Designing a small binder against a DsbA family protein

The site on this DsbA family protein from Leisingera posed a mixed chemical problem. An exposed strand edge offered backbone hydrogen bonds, while arginines and lysines lay close to nonpolar patches on the surrounding helices and loops. A binder had to cover those patches while accommodating the charges beside them.

The target sequence was: MSPKLRKLAAEFPIRVRHRTFVLQDSPAKLAAAFGSAKKTKDVILGHWERCAEHDEGGRISVEGMRRQRFPYPTGLLSAKACKAAELQTGDAGHWVYFDAMQAAHLTENRNIANEGVLLDAARSCGLDAGRLRKDMYSAEVTQLVSQDRQLAAF

The 67-residue starting binder was: QRVTIDIFSSPNTPYPPFDFMTEEDIKKLREKPKNLEEFKEVLKEILKKEEEKSLSAYLKYLVRIEN

Computed backbone of the complex, before any changes:
């Protein structure tokens, strides 16, 4: 959550929720979006460069991600992990996990499509990684992700 | 009653580490609205500008009043 949104939520009667939104849910679909996995990664990292223009804290490592040999990570498993974190400790658990997972992705340039990376993020922020693994593959979490996807299509 | 902001983003894109909301925007939210509905509408205008500056099709806000 951005510092200004956090400040706003402290001063006003505002609830800030993160809803997961996934356009491409498989490596094949993601690679096909721009003709190849390489082209897709290059296009998406162009967006990272634009975000990095506002990143005074050095949280976004564009060249670090470019150097990784894995294709640009898909978002479906990490979306499910965020919902699994929400089941543990509500909105606060979701945000704490999302921030840890985003650090693994943006700063550490780890593969957030990898279960091990997602479980490491859970451990780093004090969540129950065993429960997160079970819940992130559950029908309940799959439905929660589907519901957010439908709301985003409005 | 409160205002709920739903932030829709893909976890594999940068959730904006940047914040386009200015101190003037926050002052406007503090001073201009006379009620919760007006507060919601001012907030929607501010967040629409942030969506446009992000230039990301994967970042959307939904702002509503919730009981």
């Amino acid at each position: 959550m951005s510092p200004k949104l956090r400040k706003l939520a402290a001063e006003f009667p505002i609830r800030v929720r993160h809803r997961t939104f996934v356009l491409q849910d498989s490596p094949a679909k993601l690679a096909a979006a721009f003709g190849s996995a390489k082209k897709t990664k290059d296009v998406i990292l162009g967006h990272w460069e634009r975000c990095a223009e506002h990143d005074e804290g050095g949280r976004i490592s564009v060249e670090g991600m470019r150097r990784q040999r894995f294709p640009y990570p898909t978002g479906l498993l990490s979306a499910k992990a965020c919902k699994a974190a929400e089941l543990q400790t509500g909105d606060a658990g979701h945000w704490v996990y999302f921030d840890a997972m985003q650090a693994a992705h943006l700063t550490e340039n780890r593969n957030i499509a990898n279960e091990g990376v997602l479980l490491d993020a859970a451990r780093s922020c004090g969540l129950d990684a065993g429960r997160l693994r079970k819940d992130m593959y559950s029908a309940e979490v799959t439905q929660l992700v589907s519901q957010d996807r439908q709301l985003a299509a409005f | 009653q409160r205002v709920t902001i739903d932030i829709f983003s893909s976890p594999n894109t940068p959730y904006p580490p940047f914040d386009f909301m200015t101190e003037e925007d926050i002052k406007k939210l503090r001073e201009k609205p006379k009620n919760l509905e007006e507060f919601k509408e001012v907030l929607k205008e501010i967040l629409k500008k942030e969506e446009e500056k992000s230039l990301s099709a994967y970042l959307k806000y939904l702002v509503r009043i919730e009981n």

All structures and outcomes here are a model's predictions, plausible but untested by experiment. Each variant was made from the best design so far and compared with it. Substituted residues always belong to the binder, and the residues they touch belong to the target.

The first variant combined the loop substitutions Ser10Pro and Tyr15Glu. Ser10 had hydrogen-bonded to the backbone of Phe21, while Tyr15 had rested against Met1, Trp95 and Phe98. The predicted interaction kept its strength, and the starting design was retained. Pro10 lay against Phe21 and Leu23, while Glu15 only grazed the target, so a gain may have offset a loss.

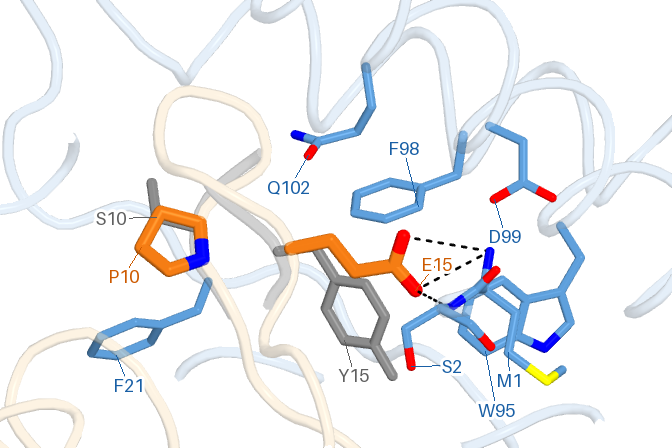
Ser10Pro and Tyr15Glu near target Phe21, Trp95 and Phe98, with old side chains gray, new ones orange and target residues blue. Here and below, any dashes link polar atoms that lie close in one sampled model; the description keeps to bonds found in a majority of the models.

Ser56Glu changed a second-helix residue that had no lasting target contact. Modelling suggested unchanged binding, and it was set aside. The glutamate found no partner either.

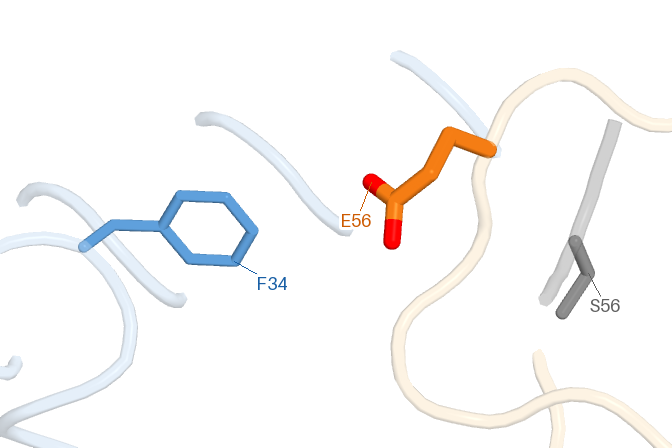
Ser56Glu with target Phe34, the old binder overlaid on the new pose.

Phe20Val replaced a loop ring that had touched His54. Per the model, recognition probably stayed intact, and the variant was not kept. Valine made no contact, implying that the ring had contributed little.

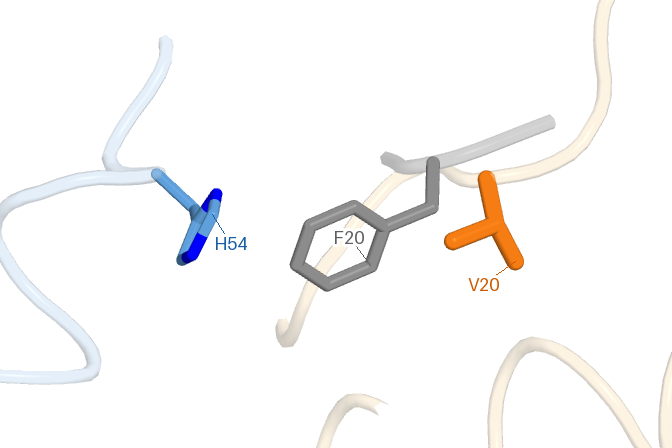
Phe20Val beside target His54.

Phe8Val came with Phe39Tyr. Phe8, on the first strand, had contacted Arg19, Phe21, Leu151 and Ala152, while Phe39, on the second helix, had touched Phe12 and Ile14. The predicted interaction weakened. Tyr39 kept both partners but Val8 lost Leu151, making the smaller side chain a plausible, unproven cause.

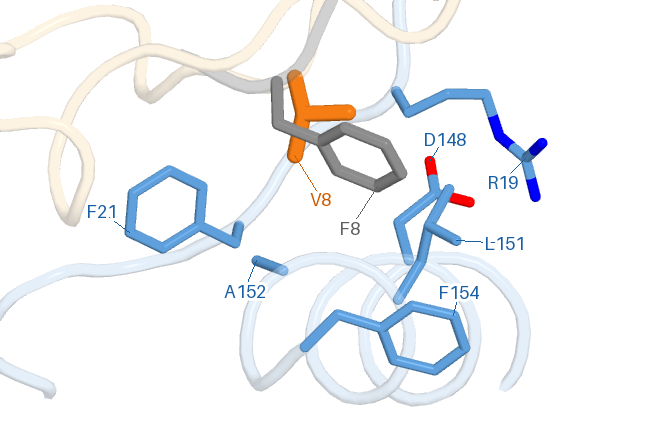
Phe8Val among target Arg19, Phe21, Leu151 and Ala152.

Pro11Ala was paired with Phe39Asp. The loop proline had lain against Ser78 and Ala79, and Phe39 against Phe12 and Ile14. The calculation suggested poorer binding. Ala11 shifted to Phe98 and Met101, and Asp39 lost contact. Either a looser loop or a charge facing a nonpolar patch could have been responsible.

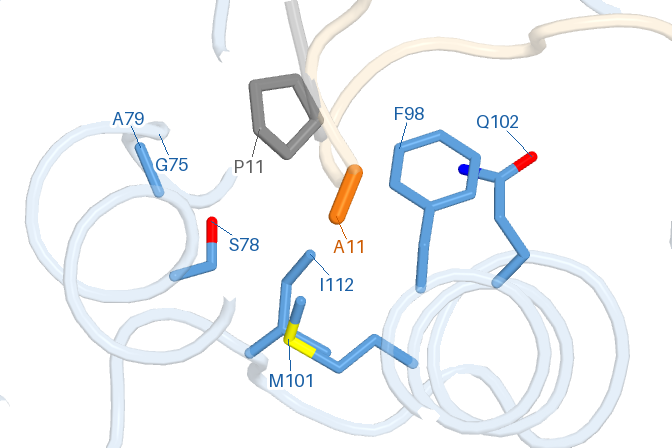
Pro11Ala near target Ser78, Ala79, Phe98 and Met101.

Ser10Pro and Ser56Glu returned together with Ala57Leu. Ser10 had bonded to the Phe21 backbone, and neither helix residue had held a steady contact. Per the model, recognition probably improved, and this became the best design so far. Pro10 covered Phe21 and Leu23, the Glu56 backbone bonded to Arg50, and Leu57 reached Arg50 and His54. Added nonpolar contact likely helped, though no substitution could be credited alone.

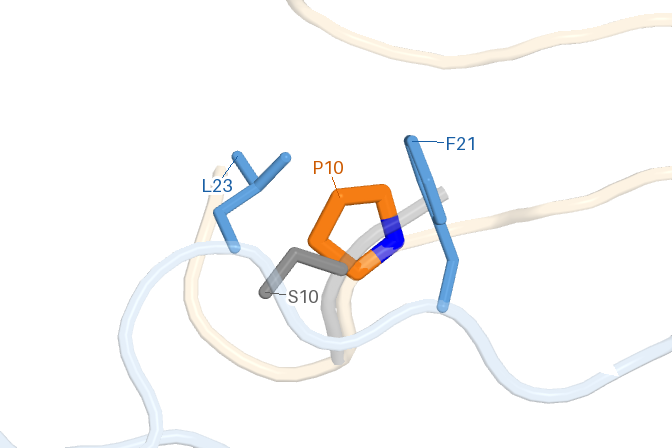
Ser10Pro beside target Phe21 and Leu23.

Ile7Glu, Phe8Ile and Tyr15Asn came next. Ile7, on the first strand, had touched Leu5, Val16 and His18, Phe8 had filled its usual site, and Tyr15 now only brushed Gln102. The predicted interaction lost much of its strength. Glu7 kept its backbone bonds but lost Val16 and His18, Ile8 lost Phe21, and Asn15 met Phe98. Placing a carboxylate in largely nonpolar surroundings may have been especially costly.

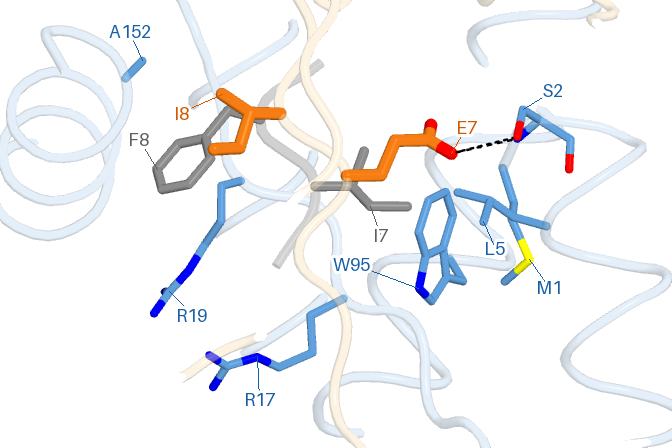
Ile7Glu and Phe8Ile near target Leu5, Arg17, Arg19 and Ala152.

Tyr61Phe removed a hydroxyl from a loop residue that had only skimmed Phe21. Modelling suggested unchanged binding, and it was not adopted. The new ring was equally peripheral, so the hydroxyl seemed dispensable.

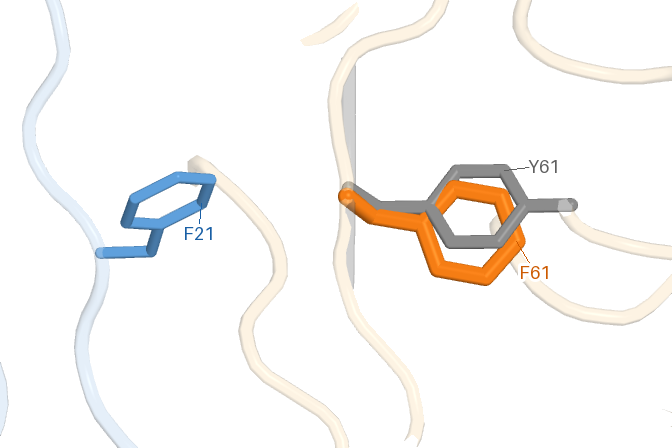
Tyr61Phe beside target Phe21.

Gln1Met, Phe8Met and Arg30Lys were tested together. Gln1 had grazed Pro13, Phe8 had occupied its site, and Arg30, on the first helix, had paired with Glu11 and touched Phe12. Per the model, recognition was probably badly impaired. Met1 and Lys30 preserved the old contacts, whereas Met8 lost Phe21, hinting that a flexible chain replaced the ring poorly.

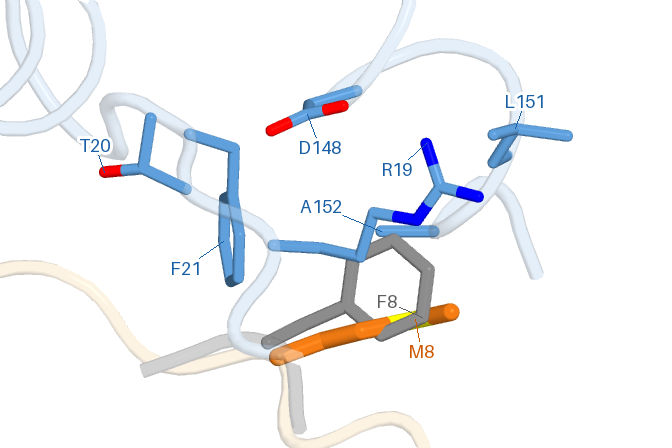
Phe8Met among target Arg19, Phe21, Leu151 and Ala152.

Tyr15Phe and Asp19Ser both altered the long loop. Tyr15 had hardly touched Gln102, while Asp19 had formed a salt bridge with Arg59 and a backbone bond to Lys4. The predicted interaction gained strength, and both were carried forward. Ser19 kept only the backbone bond, and Phe15 settled against Cys51 and His54. Seating that ring may have outweighed the lost ion pair, though the effects were not separated.

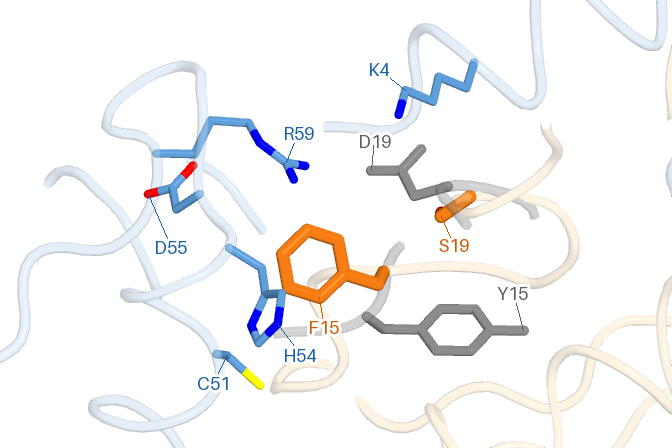
Tyr15Phe and Asp19Ser near target Lys4, Cys51, His54 and Arg59, the old binder overlaid on the new pose.

Asp6Trp, Phe15Val and Phe18Ile followed. Asp6, on the first strand, had formed salt bridges with Arg17 and Arg19, Phe15 had touched Cys51 and His54, and Phe18, in the loop, had touched Leu8. The calculation suggested poorer binding. Trp6 lay against both arginines without balancing their charge, Val15 exchanged His54 for Ile60, and Ile18 moved to Leu5. The missing salt bridges were one likely cost.

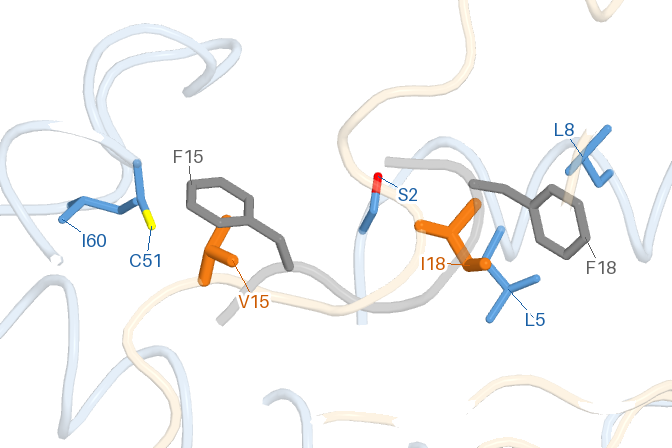
Phe15Val and Phe18Ile near target Leu5, Leu8, Cys51 and Ile60, the old binder overlaid on the new pose.

Phe8Ile was then tested alone, replacing the ring that spanned Arg19, Phe21, Leu151 and Ala152. Per the model, recognition probably suffered. Ile8 lost Leu151. Being nonpolar was evidently insufficient, and the site seemed to need the breadth of a ring.

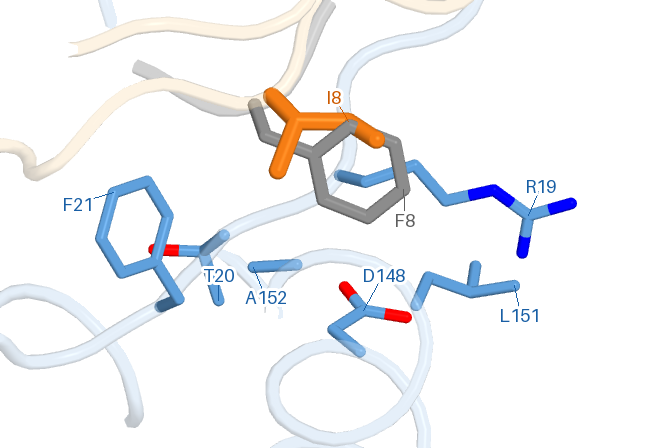
Phe8Ile among target Arg19, Phe21, Leu151 and Ala152.

Val3Tyr changed a first-strand residue whose backbone had bonded to Pro13 and Arg15. The predicted interaction weakened greatly. Tyr3 kept those bonds, and the contacts did not explain so large a loss.

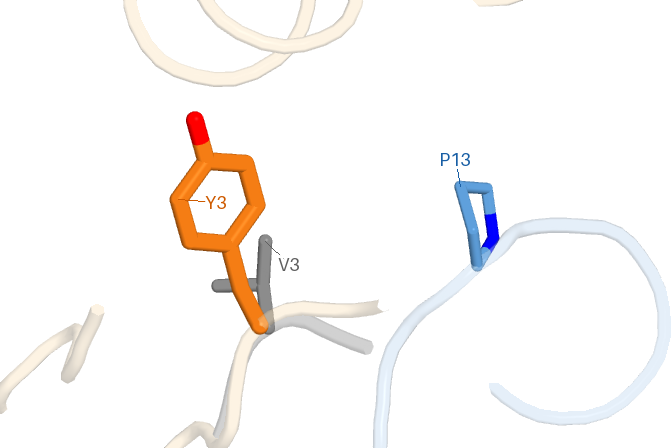
Val3Tyr beside target Pro13.

Asn12Glu, Phe15Asp and Pro16Ile rebuilt part of the loop. Asn12 had made only glancing contacts, Phe15 had rested on Cys51 and His54, and Pro16 on Ser2 and Leu5. Modelling suggested poorer binding. Glu12 bonded to Leu23, Tyr72 and His105, Asp15 moved to Met1 and Phe98, and Ile16 took over Cys51. The new hydrogen bonds perhaps could not repay the cost of stripping water from two carboxylates.

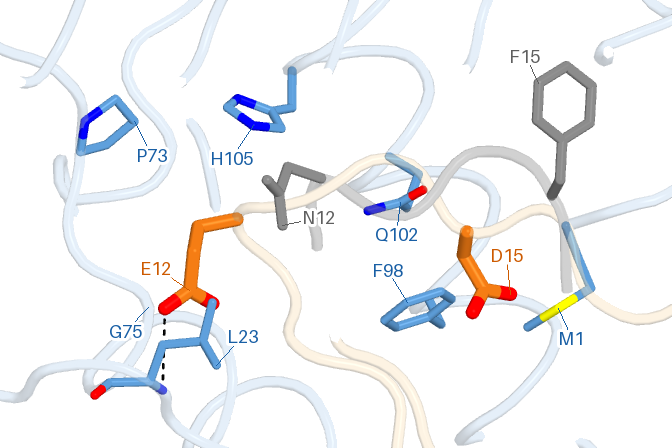
Asn12Glu and Phe15Asp near target Met1, Leu23, Phe98 and His105.

Pro17Ala came with Glu56Ser and Leu57Pro. Pro17 had brushed Leu5, Glu56 had by now formed a salt bridge with Arg50, and Leu57 had covered Arg50, Cys51 and His54. Per the model, recognition probably declined. Ser56 bonded to His47, but Ala17 lost contact and Pro57 only grazed Leu23. The binder's second helix had apparently loosened its hold on the target helix.

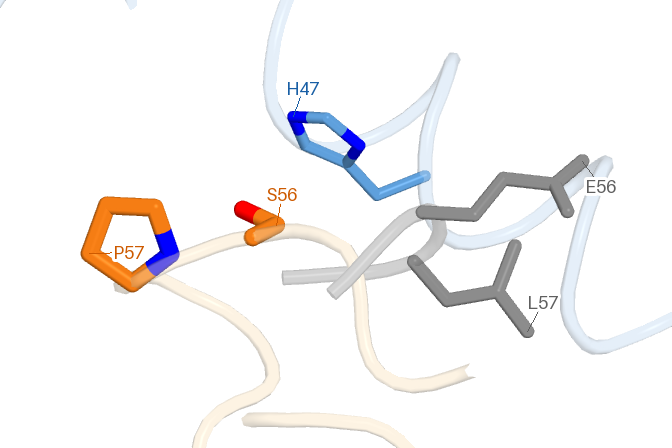
Glu56Ser and Leu57Pro near target His47, the old binder overlaid on the new pose.

Phe39Leu replaced a ring that had contacted Phe12, Pro13 and Ile14. The predicted interaction gained strength, and the substitution was kept. Leu39 touched only Pro13, while binder Leu36 also reached Pro13 and binder Ile26 reached Lys7. A smaller, still nonpolar side chain may have let the helices settle better, although the contacts alone left the gain unexplained.

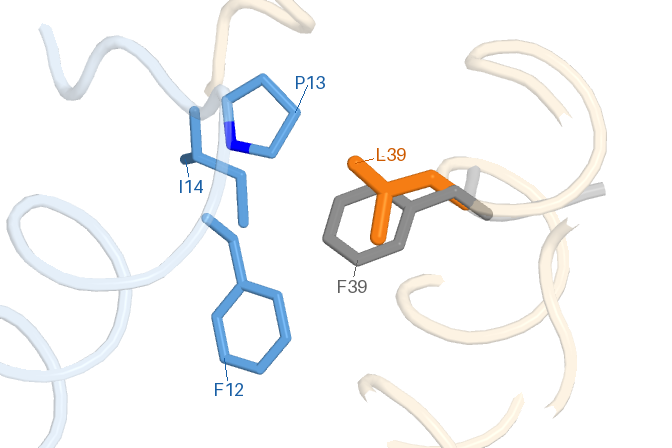
Phe39Leu beside target Phe12, Pro13 and Ile14.

Phe8Asn was combined with Leu43Ile. Phe8 had held its usual partners, and Leu43, on the second helix, had touched Ile14. The calculation suggested far poorer binding. Ile43 kept its contact, while Asn8 bonded to the backbone of Thr20 and Asp148 but lost Leu151 and Ala152. Polar bonds seemed a poor exchange for nonpolar cover.

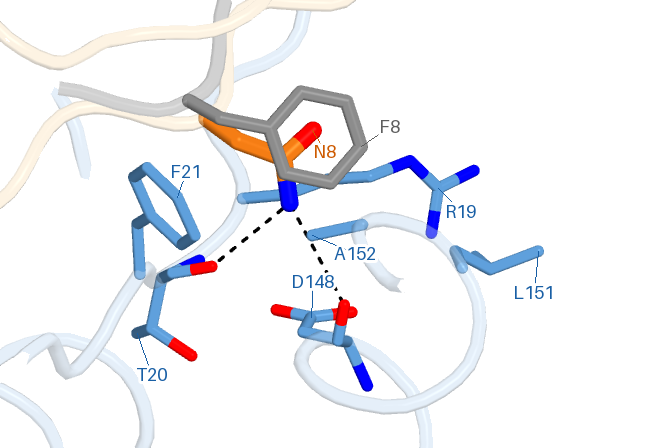
Phe8Asn among target Thr20, Asp148, Leu151 and Ala152.

The best design overall carried Ser10Pro, Tyr15Phe, Asp19Ser, Phe39Leu, Ser56Glu and Ala57Leu, and was predicted to bind far better than the start.

Its sequence was: QRVTIDIFSPPNTPFPPFSFMTEEDIKKLREKPKNLEELKEVLKEILKKEEEKSLELYLKYLVRIEN

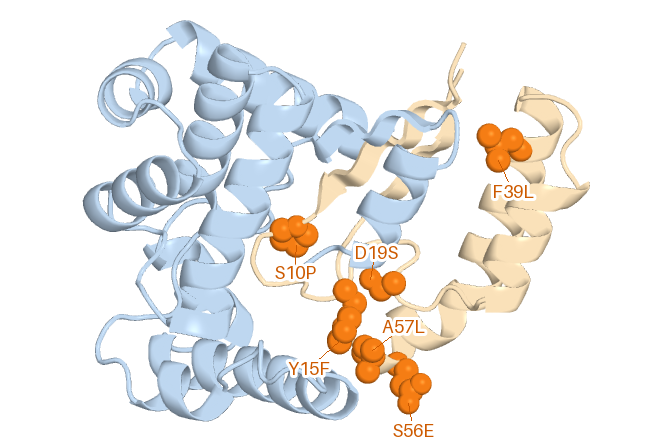
The final complex, with the target pale blue, the binder pale orange and side chains that differ from the start as orange spheres.

The predictions favored a binder strand paired with the target's edge through positions 3, 5 and 7, with valine over tyrosine at 3, an acid at 6 facing Arg17 and Arg19, and a nonpolar residue at 7. The most consistent preference was for phenylalanine at 8, spanning target Phe21 and Leu151, since every variant that replaced it fared worse. Leucine was preferred to phenylalanine at 39, beside target Pro13.

With less certainty, because they arrived in combinations, the predictions favored proline at 10 against target Phe21 and Leu23, and Phe15, Glu56 and Leu57 against the target helix bearing Arg50, Cys51 and His54. They argued against placing charges on nonpolar patches, putting proline at 57, or giving up well-fitted nonpolar contact for extra hydrogen bonds.